# Substitutions in a nanobody against an AtuA-like ferredoxin-fold protein

The target is an AtuA-like ferredoxin-fold domain-containing protein from Actinomycetes.

Target sequence: MTIEAQETTLDVPLFRLAQARSGDKNDTSDITVFMTSRELFEWIEPRLTEQVVKEFMAPLVHGDVQRYLLPRLYAFKFVCHQALGGGGSSSLRGDNLGKSMASALLRWVATDVPSDLARTSPLFDGPPVPTPKVAVR

Starting nanobody, numbered sequentially along the chain: QVQLQESGGGLVQAGGSLRLSCAASGSTSGIVSMGWYRQAPGKQRELVAVILFEIIDYADSVKGRFTISRDNAKNTVYLQMDSLRPEDTAVYYCNAVAHRRGILSYWGQGTQVTVSS

All structures and binding outcomes here are computational predictions, not measured results.

## F53->Y/I103->V

The binder's F53, in CDR2, rests against target F56, A104 and R107, while I103, in CDR3, touches target E55 and F56. With both substitutions, predicted affinity falls sharply relative to the starting design, which remains the current lead.

The model cannot place this mutant reliably. An added hydroxyl may fit poorly at 53, or valine may be too short at 103, but the two effects cannot be separated.

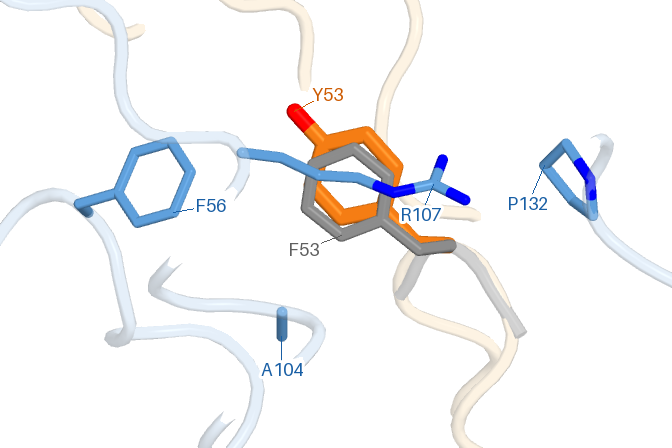
F53->Y near target F56, A104 and R107, with the old side chain gray, the new one orange and target residues blue. Here and below, any dashes link polar atoms that lie close in one sampled model; a bond that most other predictions lack is treated as absent in the text.

## F53->Y/I55->Y

The same F53 substitution now comes with one at CDR2's I55, which touches target L60 and S100. In this model, the pair leaves the binder much worse at binding the target.

Again no dependable pose emerges. Tyrosine at 53 is common to both mutants, which makes it a suspect, though a bulky ring at 55 could also crowd the interface.

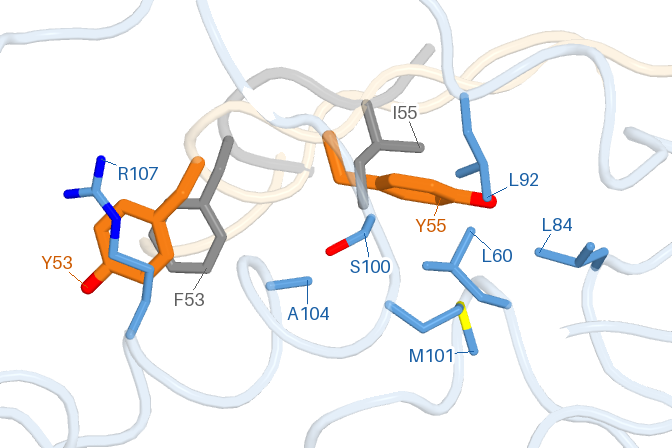
F53->Y/I55->Y with target L60, S100, A104 and R107.

## H99->Y

CDR3's H99 lies against target F56, W108 and V109 and hydrogen-bonds to the V109 backbone. With tyrosine here, predicted binding is essentially unchanged, and the current lead stays.

Tyrosine keeps those contacts and adds a hydrogen bond to W108. Elsewhere, binder S33 and L52 reach target P59, while binder I55 loses target S100. One polar ring seems able to stand in for another.

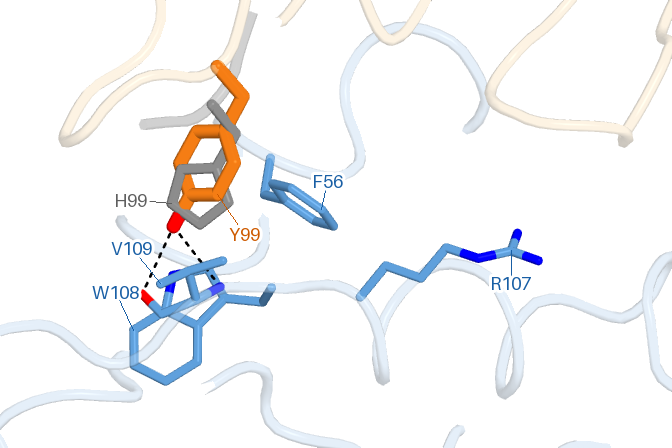
H99->Y beside target F56, W108 and V109.

## I55->P

Proline replaces the binder isoleucine that touches target L60 and S100. Computed affinity drops steeply against the current lead.

The binding pose becomes uncertain. Proline restricts the backbone and offers less hydrophobic reach, so it may both distort CDR2 and weaken the packing.

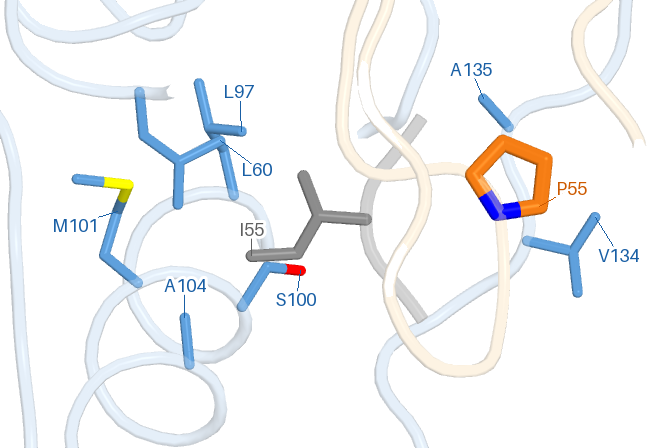
I55->P near target L60, S100 and M101.

## R100->Q/R101->N

In CDR3, R100 only grazes target T111, whereas R101 leans on T111 and forms salt bridges with target D11 and D112. Replacing both appears, in the model, to make binding far worse.

No trustworthy complex is predicted. Neutral amides cannot form salt bridges, so losing R101 is the likelier cause, although it is not tested alone.

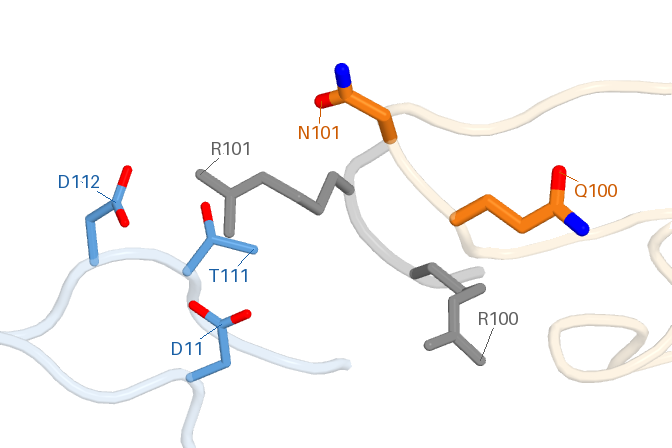
R100->Q/R101->N with target D11, T111 and D112.

## D57->K

The binder's D57, in CDR2, touches target L84 and hydrogen-bonds to the backbone of target G85. Predicted binding improves with lysine, and this mutant becomes the current lead.

K57 gives up that hydrogen bond but lies against both L60 and L84. Its long hydrocarbon stem probably suits these target leucines better than a short carboxylate does.

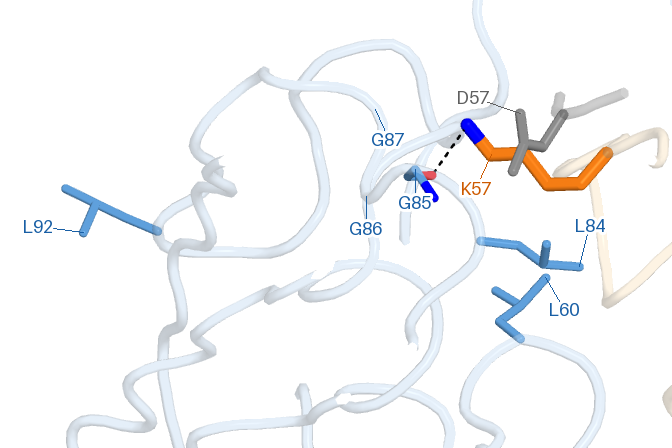
D57->K beside target L60, L84 and G85.

## L52->I

In the current lead, CDR2's L52 nestles against target M57, L60 and A104. With isoleucine, expected affinity decreases greatly.

The model finds no convincing pose. The two residues are isomers, but isoleucine branches closer to the backbone, which suggests that this site demands a particular shape as well as hydrophobicity.

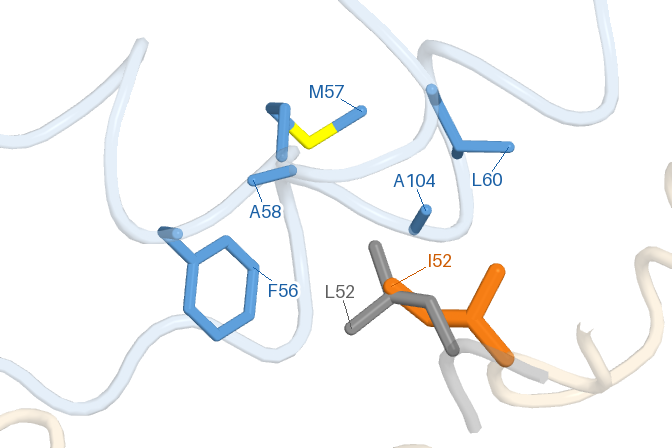
L52->I among target M57, L60 and A104.

## E54->A/I55->D

Binder E54 forms a salt bridge with target R107, and binder I55 now touches target L60, K99 and S100. In this model, the double substitution leaves a much poorer binder.

Its placement is unreliable. Alanine removes a charge pair and aspartate brings a charge next to a leucine, and either could be responsible.

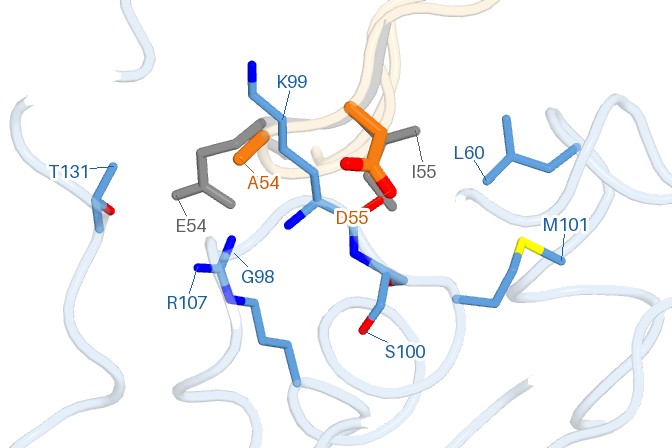
E54->A/I55->D, overlaid on the earlier design's pose, with target L60, K99, S100 and R107.

## H99->K/I103->L

These CDR3 residues share target F56. H99 also contacts target W108 and V109, and I103 contacts target E55. Relative to the current lead, predicted binding deteriorates severely.

Without a credible pose, the cause stays open. Lysine may be a poor replacement for a ring, or leucine's different branching may disturb the fit.

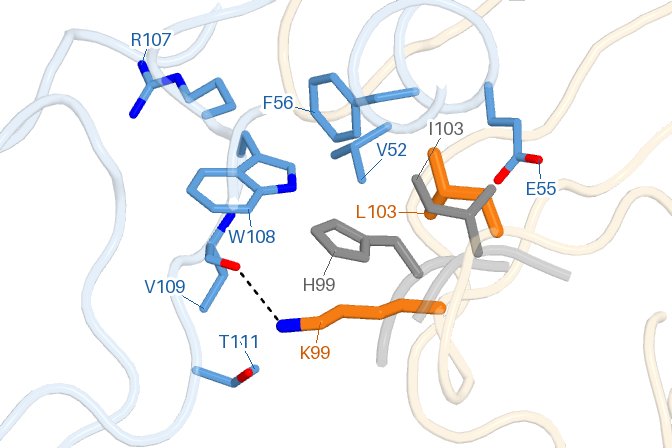
H99->K/I103->L near target E55, F56, W108 and V109.

## I56->S/H99->M

CDR2's I56 has no consistent target contact, while H99 both packs against the target and bonds to its V109 backbone. Modelled affinity decreases, and the current lead is kept.

S56 makes no consistent contact either. M99 still touches target F56, W108 and V109 but lacks the hydrogen bond. That loss is a plausible explanation, though serine could also alter CDR2 indirectly.

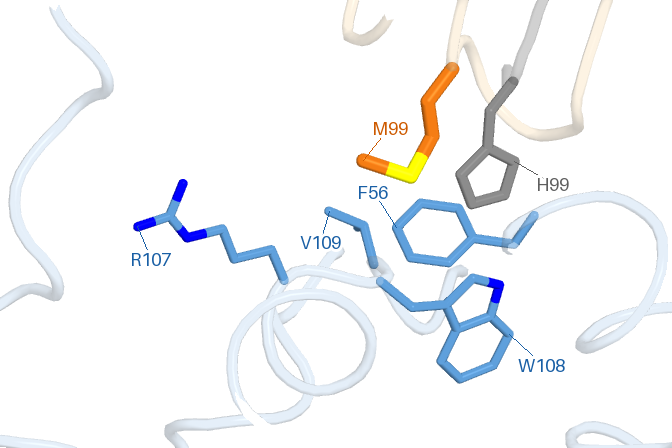
H99->M beside target F56, W108 and V109.

## V97->R

V97, in CDR3, just brushes target P59. In this model, arginine makes the nanobody a better binder, and it joins K57 in the current lead.

R97 packs against P59 and hydrogen-bonds to the backbone of target E55. The longer side chain apparently bridges a gap that valine cannot, reaching the place where a target helix gives way to a loop.

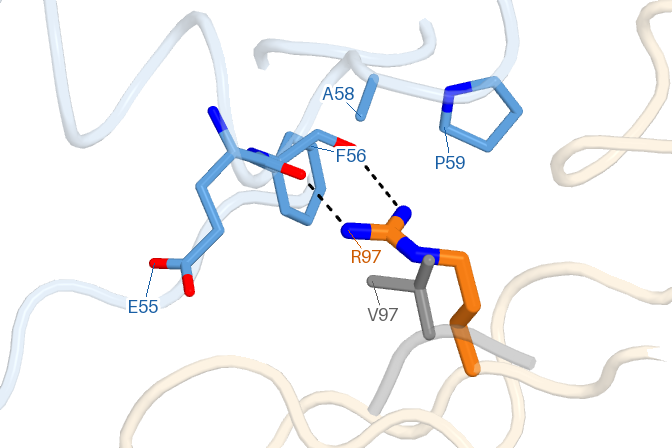
V97->R with target E55, F56, A58 and P59.

## K57->Y/H99->Q

Binder K57 lies against target L60 and L84 and now also bonds to the L60 backbone. H99 retains its contacts with target F56, W108 and V109. Predicted binding improves with the pair, and both substitutions are carried forward.

The pose shifts. Y57 covers the two leucines, Q99 touches V109 and keeps the hydrogen bond to its backbone, and CDR1's V32 gains contact with target F56. The ring may pack well and glutamine may permit a better seating, but neither earns the credit alone.

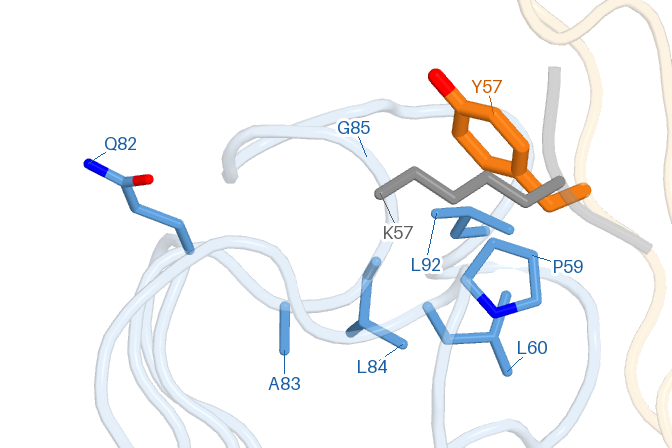
K57->Y near target L60, L84 and G85.

## F53->L/Q99->N

Binder F53 sits against target F56, A104 and R107, and Q99 bonds to the target's V109 backbone. Compared with the current lead, computed affinity falls sharply.

L53 keeps A104 and R107 but loses F56. N99 touches F56 and V109 without making the hydrogen bond, and binder R97 loses a bond to the target's F56 backbone. Both replacements are smaller, so either may fall short of its partner.

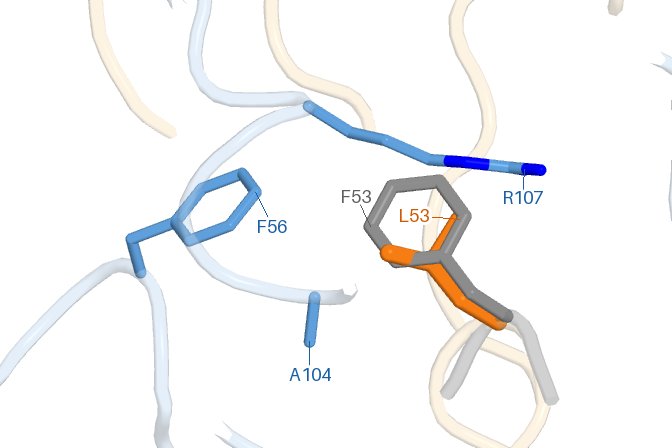
F53->L with target F56, A104 and R107.

## R97->A

In the current lead, binder R97 hydrogen-bonds to the backbones of target E55, F56 and A58 and rests on A58. Alanine leaves the modelled binder far worse at holding the target.

A97 makes no lasting contact. Since nothing else is substituted, this is good evidence that the arginine's reach and hydrogen bonds anchor the predicted complex.

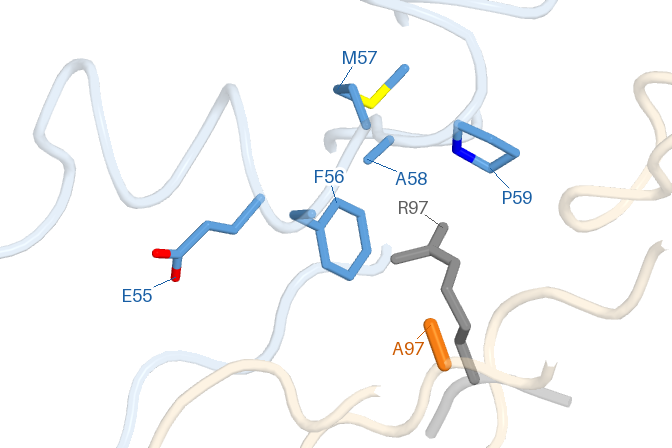
R97->A near target E55, F56 and A58.

## Y57->K/R100->Q

Binder Y57 covers target L60 and L84, while R100 only skims target T111. Predicted binding holds about level, so the current lead stays.

K57 keeps both leucines, touches target H62, and hydrogen-bonds to H62 and the target's P59 backbone. Q100 has no regular contact. Binder Q99 gains target W108 and a bond to the R107 backbone, while binder I103 loses target E55. Lysine and tyrosine both seem workable at 57, and R100 looks dispensable, which points further toward R101 in the earlier double substitution.

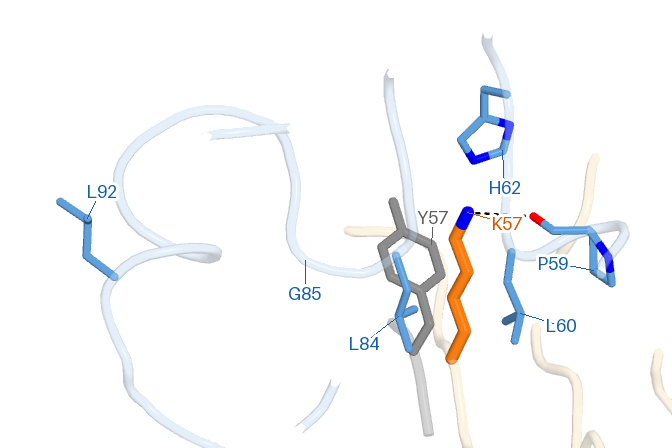
Y57->K beside target P59, L60, H62 and L84.

## I103->M

CDR3's I103 rests against target E55 and F56. With methionine, expected affinity is maintained, and the current lead keeps its isoleucine.

M103 touches the same two residues, so a flexible hydrophobic chain appears to do the same job.

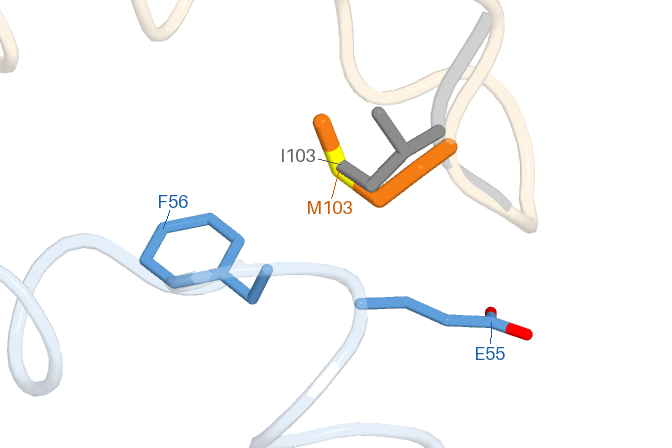
I103->M with target E55 and F56.

## The final design

The best design carries D57->Y/V97->R/H99->Q. It is predicted to bind far better than the starting nanobody, with a confidently modelled interface.

Final sequence: QVQLQESGGGLVQAGGSLRLSCAASGSTSGIVSMGWYRQAPGKQRELVAVILFEIIYYADSVKGRFTISRDNAKNTVYLQMDSLRPEDTAVYYCNARAQRRGILSYWGQGTQVTVSS

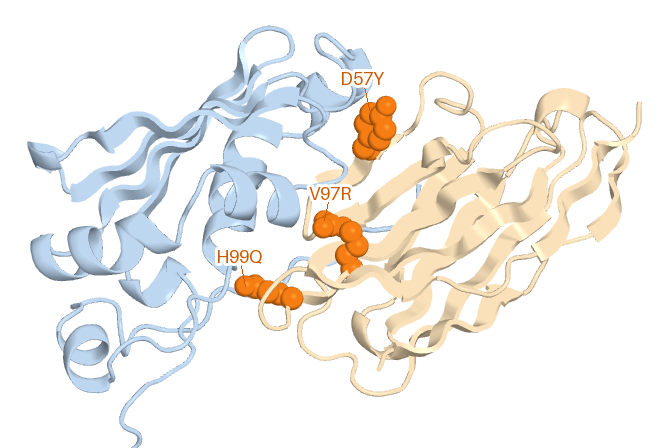
The whole final complex, with the target pale blue, the binder pale orange and the side chains that differ from the start as orange spheres.

## What this target wants

The predictions favor a hydrophobic CDR2 fitted closely to the target's helices and the loop around L60. That means leucine at binder 52, phenylalanine at 53 against target F56, A104 and R107, and isoleucine at 55, with E54 alongside to pair with target R107. At binder 57, tyrosine or lysine supplies a larger surface for target L60 and L84 than aspartate does.

In CDR3, they favor arginine at 97 to bond with the target backbone at E55, F56 and A58. Position 99 appears to need a side chain that hydrogen-bonds to the target's V109 backbone, as glutamine, histidine and tyrosine do. R101 complements target D112, and isoleucine or methionine at 103 covers target E55 and F56.

The clearest things to avoid in these models are isoleucine at binder 52, proline at 55 and alanine at 97. Replacing F53, E54 or R101 also looks risky, although that evidence comes only from paired substitutions.